# Reshaping a nanobody against a HIT family protein

The target was a histidine triad (HIT) family protein from the Bacteroidota/Chlorobiota group of bacteria.

Target sequence: MKKEDCIFCNIESGAIILNNEMGFVIKDKYPQSKGHLLIIPNDHYENYFDLPEDIRNSLWDLADKAKLLCDSELSPPGYNININNGRSAGQIVMHAHIHLIPRYAK

Starting nanobody sequence: QLQLVESGGGLVQAGGSMRLSCAASGSIRTLSMGWHRQAPGKQRELVAAIFQDNTRYDDSVKGRFTISRDNTKNTVYLQMNSLKVEDTAVYYCARRLLLLNLADYWGQGTQVTVSS

This is the structural model for those sequences.
């Protein structure tokens, strides 16, 4: 289920870093840190809480792989994981996505 | 330092198959690895890459080439089927930095020549 004017429904294949059957990983265009990645379902759902269980589980499997990639290439000592659900929580692109944000020592 | 040694190249008739191997001097389990090729007079280009169970292929080789790895042997493979004359190139194994979309360690290369 794709929405014509949604940027996450229309991601160029060259931007995809990792994917599985139900989701994909891209770099955040406005990263909070080096290696900030987004984990995004293929299908258009606005809210994380609307995701079917199988899609939700698939995204967390992909997040684990994205974390291992960041470990291998950037070795950050820590991570934040964020999900913004709704505009009042700072969601800007209304297509559910998980932020994986590497954090480095100050 | 990581050392990469390619093998398996040679002469093959168009339509044929060939398997390249890349032996690494250390563990590749957590690395992004890839095969690149450089045809005469052309730039070196990515052919295929692998990180864990995620693979990526250049459009020109999709459906014909398969990248795989054996972590117990620290070896990456490139199975090449339905070979074409335009696949003729030196093939290089590389460790890739997937987040930076570049390669930082290279093997010596192995020649693949596809005859008509």
């Amino acid at each position: 289920m794709k929405k014509e004017d949604c940027i996450f429904c229309n991601i160029e294949s060259g931007a995809i870093i990792l994917n599985n059957e139900m989701g994909f990983v891209i770099k955040d265009k406005y990263p909070q840190s080096k290696g900030h990645l987004l984990i995004i379902p293929n299908d258009h759902y606005e809210n994380y809480f609307d995701l079917p269980e199988d899609i939700r589980n698939s995204l967390w499997d992909l997040a684990d792989k994205a974390k291992l990639l960041c470990d291998s290439e950037l070795s950050p000592p820590g991570y934040n994981i964020n999900i913004n659900n709704g505009r009042s929580a700072g969601q800007i692109v209304m297509h559910a996505h998980i932020h994986l944000i590497p954090r480095y020592a100050k | 330092q990581l050392q990469l040694v390619e093998s398996g190249g040679g002469l093959v008739q168009a339509g044929g198959s060939m398997r390249l191997s890349c032996a690494a001097s250390g563990s590749i389990r957590t690395l992004s690895m890839g095969w690149h090729r450089q045809a005469p007079g052309k730039q070196r280009e990515l052919v295929a890459a692998i990180f864990q169970d995620n693979t990526r292929y250049d459009d020109s080789v999709k459906g014909r080439f398969t990248i795989s790895r054996d972590n117990t042997k620290n070896t990456v493979y490139l199975q090449m089927n339905s070979l074409k004359v335009e696949d003729t190139a030196v093939y290089y194994c590389a460790r890739r930095l997937l987040l930076l979309n570049l390669a930082d360690y290279w093997g010596q290369g192995t020649q693949v020549t596809v005859s008509s």

Numbering here runs sequentially along each chain and follows no antibody scheme. The site on the target combined helical residues (Lys65, Leu68, Leu69, Ser72, Glu73 and Leu74), strand residues (Ile17, Leu18, Asn19, Lys27 and Leu37) and the loop residues Ile16 and Lys34.

Nothing was measured in a laboratory: every structure and outcome came from computational prediction. Each mutant was built on the best design so far, the incumbent, and compared with it. Its mutations were carried forward only if it took the incumbent's place.

## CDR3 and the surface around target Glu73

The first mutant changed nanobody leucine 97 to phenylalanine and leucine 99 to lysine. Predicted affinity was far lower. Leu97 had rested against target Glu73, while Leu99 had nestled among target Leu37, Leu69, Cys70, Glu73 and Leu74, its backbone hydrogen-bonded to Lys27 and Glu73. The mutant could not be placed reliably on the target, and the pairing left each mutation's share of the damage open.

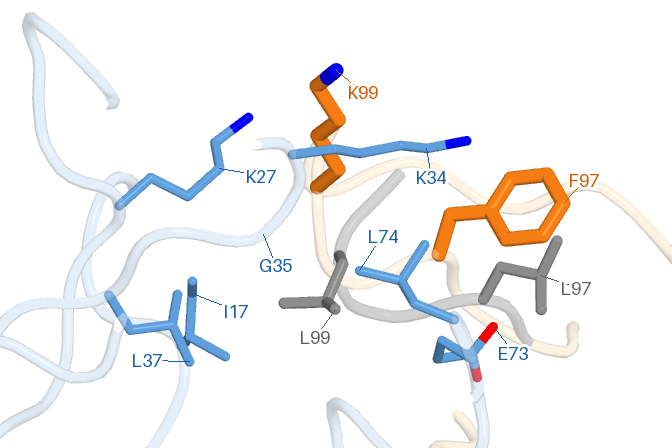
Leucine 97 to phenylalanine and leucine 99 to lysine, with old side chains in gray, new ones in orange, and target residues including Leu37, Glu73 and Leu74 in blue. Dashes in these pictures mark polar contacts in a single prediction; the description keeps to bonds found in a majority of the models.

Changing leucine 99 to arginine, alone, was predicted to destabilize the complex greatly. Again no trustworthy binding arrangement emerged. The likely reason was that a long, charged side chain could not replace leucine in such greasy surroundings, where it would have to give up its water.

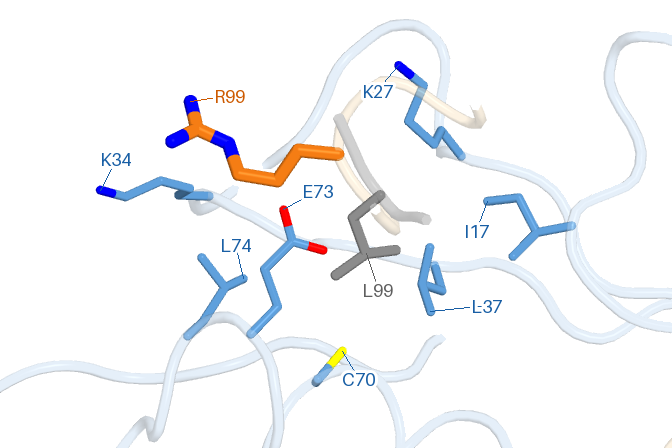
Leucine 99 to arginine, with target Lys27, Leu37, Cys70, Glu73 and Leu74.

With threonine 30 to lysine in CDR1 and leucine 98 to lysine in CDR3, the modelled interaction stayed about the same. Position 30 kept its backbone hydrogen bond to target Ser72. Lys98 retained leucine's contacts with target Ile17 and Leu69 and its backbone bond to Glu73, adding contact with Leu18 and a hydrogen bond to the Ile17 backbone. Lysine's hydrocarbon stem may have stood in for leucine.

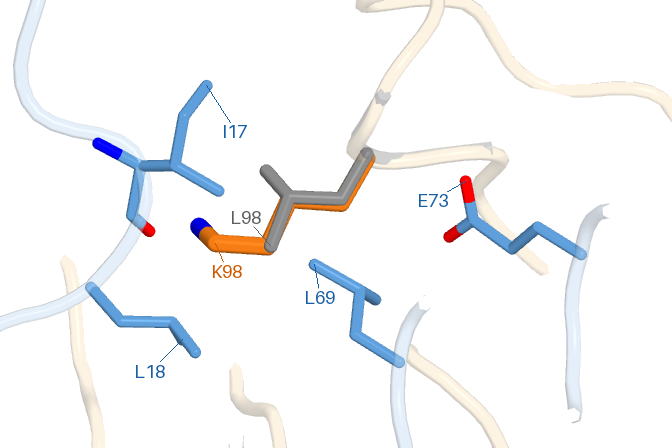
Leucine 98 to lysine, with target Ile17, Leu18, Leu69 and Glu73.

## The loops facing the target's helix and strands

The next mutant combined leucine 31 to isoleucine, serine 32 to arginine and leucine 97 to tyrosine, and its predicted affinity was lower. Position 31 still grazed target Ser72, Arg32 lost serine's faint contact with target Glu73, and Tyr97 lay against that glutamate as leucine had.

Elsewhere, nanobody Arg95 gained hydrogen bonding to target Ser72, and Leu100 reached target Leu74. However, Leu98 left target Leu69, and Leu99 lost its backbone bond to target Lys27. This disturbance of CDR3 may have outweighed the gains, though no single mutation could be blamed.

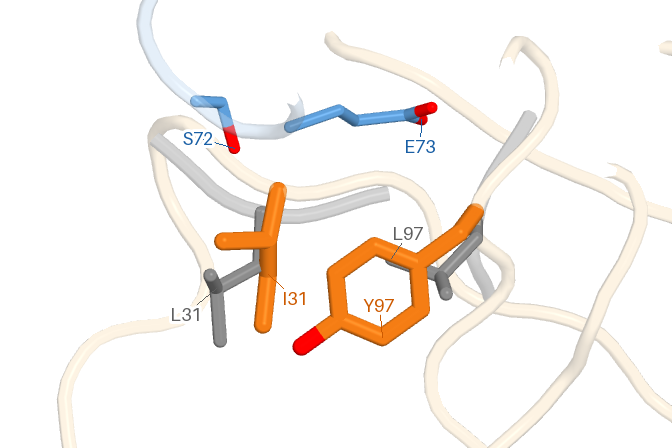
Leucine 97 to tyrosine and leucine 31 to isoleucine, with target Ser72 and Glu73.

Threonine 30 to asparagine, together with asparagine 54 to aspartate in CDR2, left predicted affinity essentially unchanged. The backbone bond from position 30 to target Ser72 again survived a new side chain. Asn54 had leaned on target Leu18 and hydrogen-bonded to the Asn19 backbone, whereas Asp54 only brushed them, suggesting that those contacts were dispensable here.

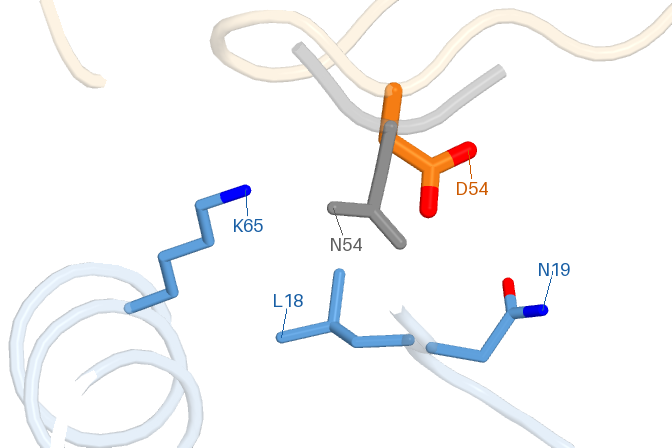
Asparagine 54 to aspartate, with target Leu18, Asn19 and Lys65.

Arginine 56 to asparagine and leucine 98 to isoleucine were together predicted to make little difference to stability. Arg56 had only skimmed target Ile16 and Ile17, and Asn56 made no lasting contact. Ile98, similar to leucine in size and character, preserved the packing against target Ile17 and Leu69 and the backbone bond to Glu73.

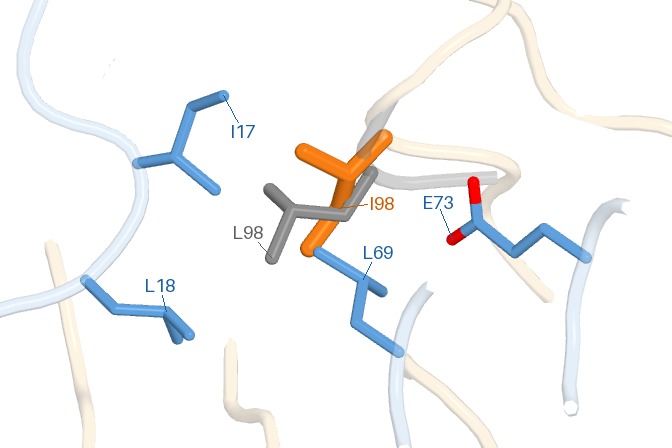
Leucine 98 to isoleucine, with target Ile17, Leu18, Leu69 and Glu73.

After leucine 31 to serine and leucine 98 to tyrosine, the modelled interaction got weaker. The contacts did not explain why. Ser31 remained at the fringe of target Ser72, Tyr98 kept leucine's partners, and nanobody Leu100 even gained contact with target Leu74. Both mutants that replaced Leu31 had now fared worse, but neither had changed it alone.

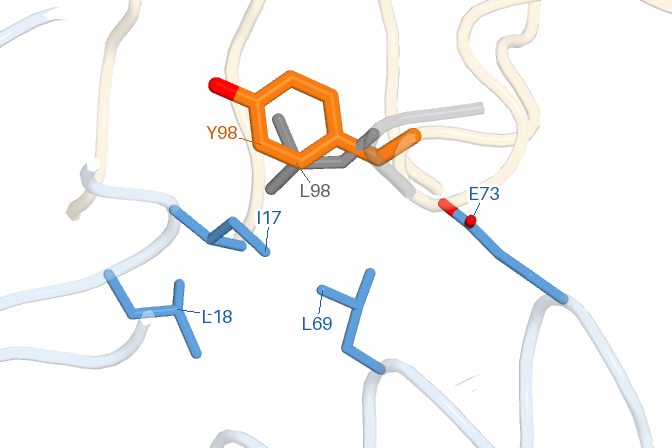
Leucine 98 to tyrosine, with target Ile17, Leu18, Leu69 and Glu73.

## CDR3 near target Lys34 and Leu74

Leucine 100 to phenylalanine was predicted to stabilize the complex, and this mutant became the incumbent. Leucine had made only glancing contact with target Glu73, but the phenyl ring settled against target Lys34 and Leu74. As the sole mutation it earned the credit, probably because its broad face covered both the target leucine and the nonpolar part of the lysine.

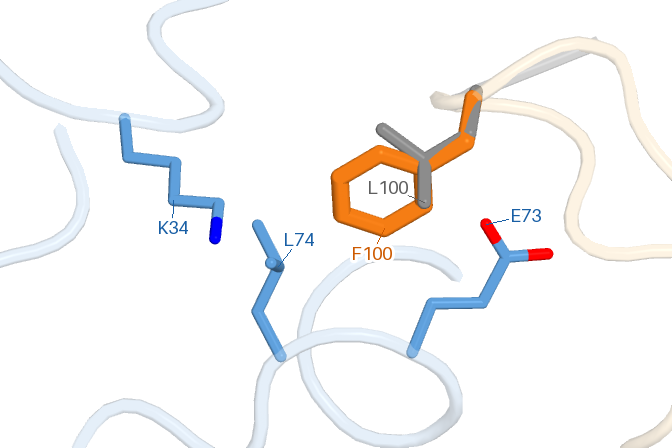
Leucine 100 to phenylalanine, with target Lys34, Glu73 and Leu74.

On that background, asparagine 54 to threonine and phenylalanine 100 to glycine made the modelled interaction far weaker. With no dependable placement of the mutant, its contacts could not be read. Glycine removed the ring that had covered target Lys34 and Leu74 and may have loosened CDR3, although a cost from Thr54, near target Leu18 and Asn19, could not be excluded.

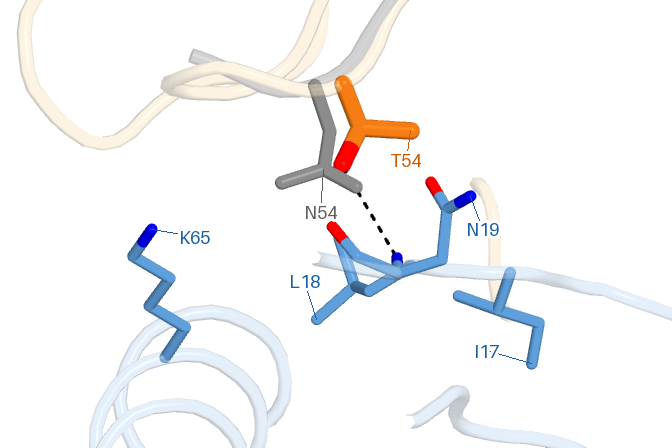
Asparagine 54 to threonine, with target Ile17, Leu18, Asn19 and Lys65.

Leucine 98 to isoleucine then came by itself, and predicted affinity matched the incumbent's closely. Contacts with target Ile17, Leu69 and Glu73 persisted, so this position seemed indifferent to where the side chain branched.

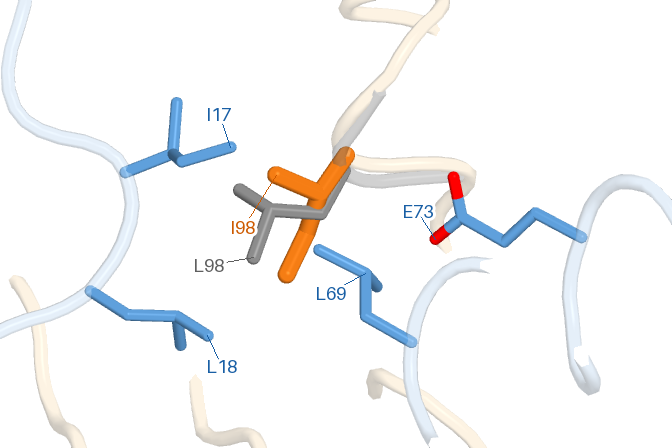
Leucine 98 to isoleucine, beside target Ile17, Leu18, Leu69 and Glu73.

## CDR2 and its neighbors along the target helix

Phenylalanine 51 to tyrosine was predicted to destabilize the complex. The ring still sat against target Leu18 and Leu69, and tyrosine added a hydrogen bond to the Leu69 backbone. One plausible reading was that the bond did not repay the cost of bringing a hydroxyl out of water and into a hydrophobic patch.

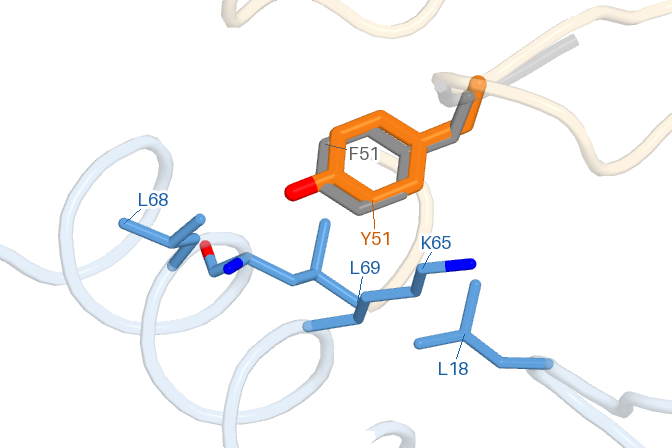
Phenylalanine 51 to tyrosine, with target Leu18, Lys65, Leu68 and Leu69.

Leucine 99 to arginine returned, now beside Phe100, and predicted affinity was again far lower. Leucine's snug fit against target Leu37, Leu69 and Leu74 gave way to a complex with no reliable geometry. The neighboring ring apparently could not compensate.

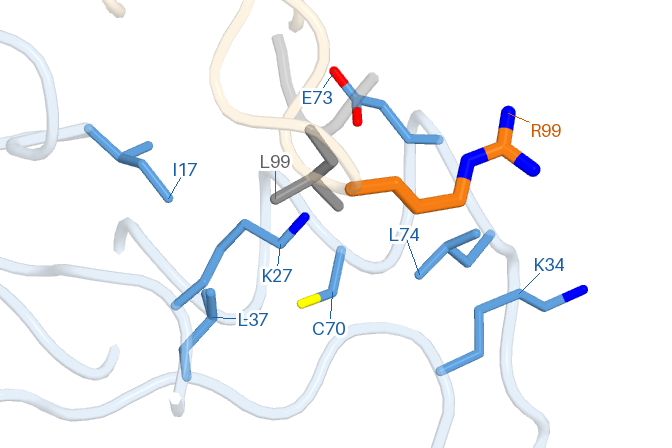
Leucine 99 to arginine, among target Lys27, Leu37, Cys70, Glu73 and Leu74.

Serine 32 to alanine and glutamine 52 to leucine made the modelled interaction much stronger, and both passed into the new incumbent. Their partners did not change: position 32 remained marginal to target Glu73, and position 52 still lay against target Lys65. The contacts alone therefore did not explain so large a gain. Leucine may have suited the lysine's hydrocarbon stem better than glutamine did, or alanine may have helped shape CDR1, but neither was tested separately.

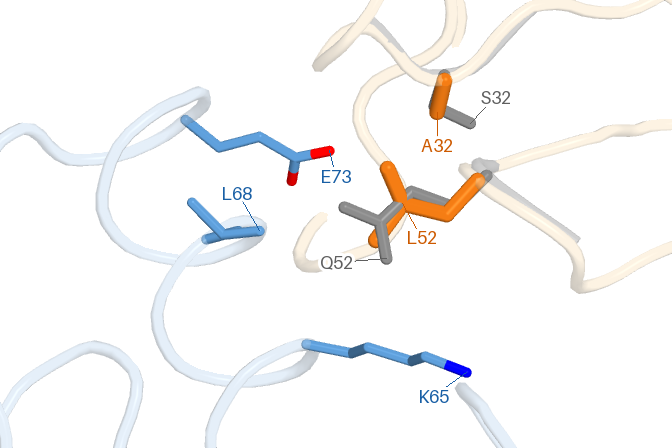
Glutamine 52 to leucine and serine 32 to alanine, with target Lys65, Leu68 and Glu73.

Leucine 52 to phenylalanine, aspartate 53 to tryptophan and leucine 99 to glutamine were jointly predicted to destabilize the complex severely. Phe52 added target Leu68 to its contact with Lys65. Trp53 touched target Asn20 and Lys65 and bonded to the Asn19 backbone, but the aspartate's salt bridge to Lys65 was gone. Gln99 kept the backbone bonds and added a hydrogen bond to target Glu73, while losing Leu69, Cys70 and Leu74.

Nanobody Asn54 also gained a bond to target Asn19, whereas Thr30 lost target Ser72 and Phe51 lost target Leu68. The missing salt bridge and the reduced packing at position 99 were both reasonable suspects.

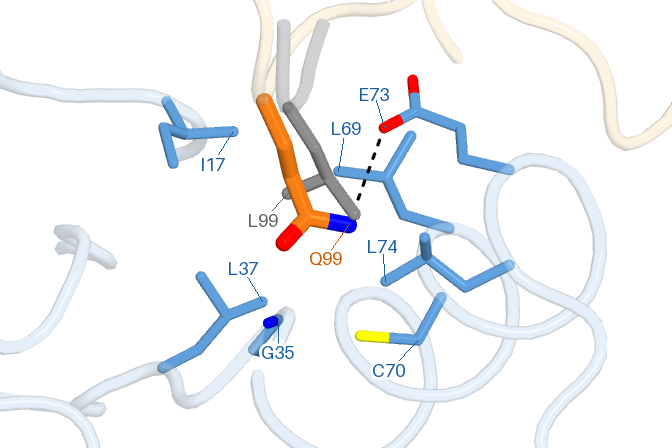
Leucine 99 to glutamine, with target Leu37, Leu69, Cys70, Glu73 and Leu74.

## Between target Glu73 and the Ile17 strand

Arginine 96 to glutamate, leucine 97 to arginine and leucine 102 to threonine left the modelled interaction about as strong as before. Position 96 stayed at the edge of target Glu73, and position 102 still had no stable partner. Arg97 traded packing against that glutamate for a hydrogen bond to its backbone, while Leu98 slipped off target Ile17. These flanking positions seemed tolerant of very different chemistry, at least in combination.

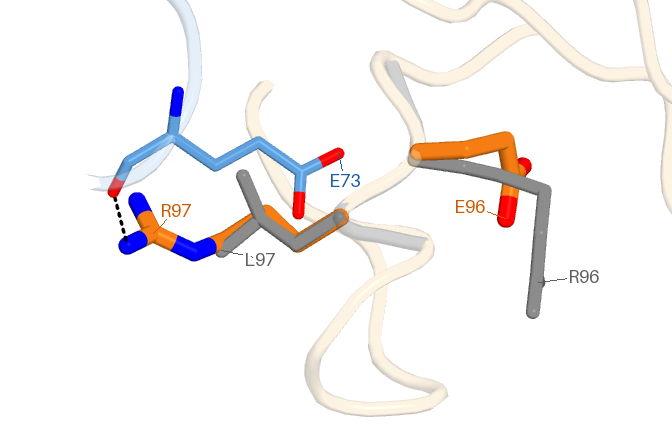
Leucine 97 to arginine and arginine 96 to glutamate, with target Glu73.

With asparagine 54 to tyrosine and leucine 97 to isoleucine, predicted affinity hardly moved. Tyr54 lay across target Leu18 and Asn19 and hydrogen-bonded to the latter, and Ile97 stayed against target Glu73. Leu52 gained target Leu68, but Phe51 lost target Leu18 and Leu98 lost target Ile17, so gains and losses may have cancelled.

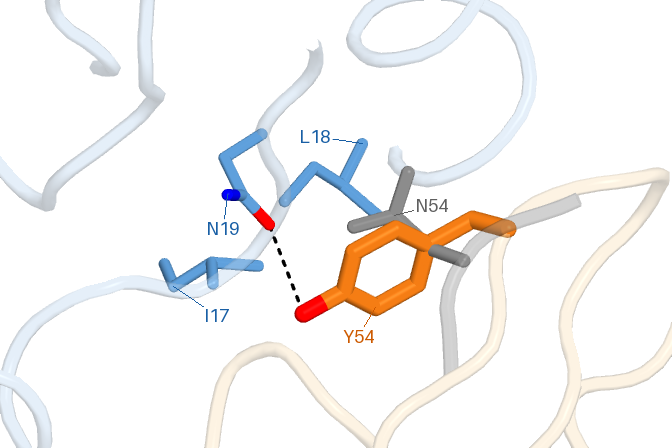
Asparagine 54 to tyrosine, with target Ile17, Leu18 and Asn19.

Asparagine 54 to glutamine, arginine 96 to glutamate and leucine 98 to tryptophan gave higher predicted affinity and a new incumbent. Gln54 kept asparagine's contacts, and Glu96 remained peripheral. Trp98 held on to target Leu69 and the backbone bond to Glu73, shifted its packing from Ile17 to Leu18, and hydrogen-bonded to the Ile17 backbone. Meanwhile, Arg95 gained a bond to the target Ser72 backbone, Arg56 lost bonds to the target Ile16 and Ile17 backbones, and Leu99 lost target Cys70.

Tryptophan's large ring and hydrogen-bond donor offered a tempting explanation. However, it was never isolated, and Lys98 had made similar contacts in a mutant that brought no gain.

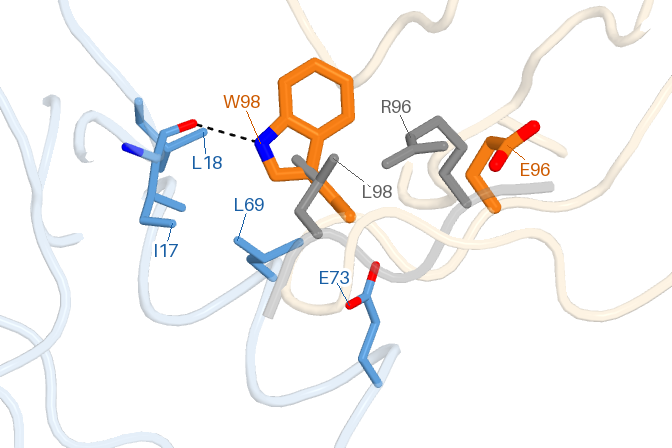
Leucine 98 to tryptophan and arginine 96 to glutamate, with target Ile17, Leu18, Leu69 and Glu73.

## The whole interface

That mutant was the best design overall, with a confidently modelled interface and far higher predicted affinity than the starting nanobody. It carried serine 32 to alanine, glutamine 52 to leucine, asparagine 54 to glutamine, arginine 96 to glutamate, leucine 98 to tryptophan and leucine 100 to phenylalanine.

Final nanobody sequence: QLQLVESGGGLVQAGGSMRLSCAASGSIRTLAMGWHRQAPGKQRELVAAIFLDQTRYDDSVKGRFTISRDNTKNTVYLQMNSLKVEDTAVYYCARELWLFNLADYWGQGTQVTVSS

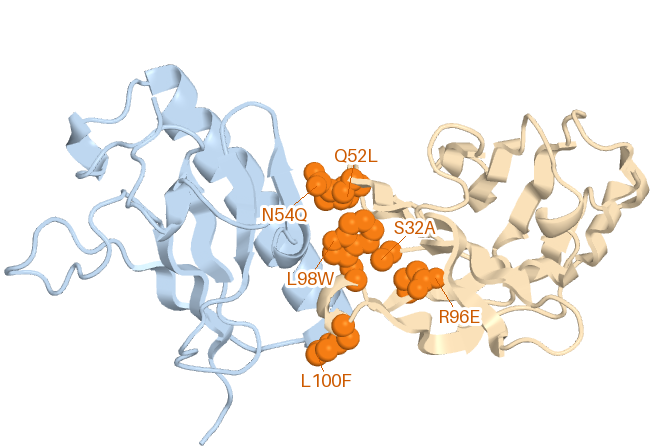
The final complex, with the target in pale blue, the nanobody in pale orange and the side chains that differ from the start as orange spheres.

The predictions favored a hydrophobic CDR3 stretch held by backbone hydrogen bonds to target Lys27 and Glu73. At its center was Leu99, against target Leu37, Leu69 and Leu74, with Phe100 covering target Lys34 and Leu74. Position 98 accepted several side chains with substantial nonpolar surface, and the best design had tryptophan there.

In CDR2, the favored arrangement put Phe51 on target Leu18, Leu68 and Leu69, while Leu52 and Asp53 met target Lys65 with packing and an opposite charge. Leu52 shared its credit with the small Ala32 in CDR1. Nanobody positions 30, 54, 96 and 97 appeared more permissive.

The predictions argued against a charged or polar residue at position 99 and a hydroxyl on the ring at position 51. Less certainly, because other mutations came along, they also argued against glycine at position 100 and against replacing Leu31 or Asp53. On this target, they favored preserving and extending nonpolar contact, while an extra hydrogen bond was no assurance of higher predicted affinity.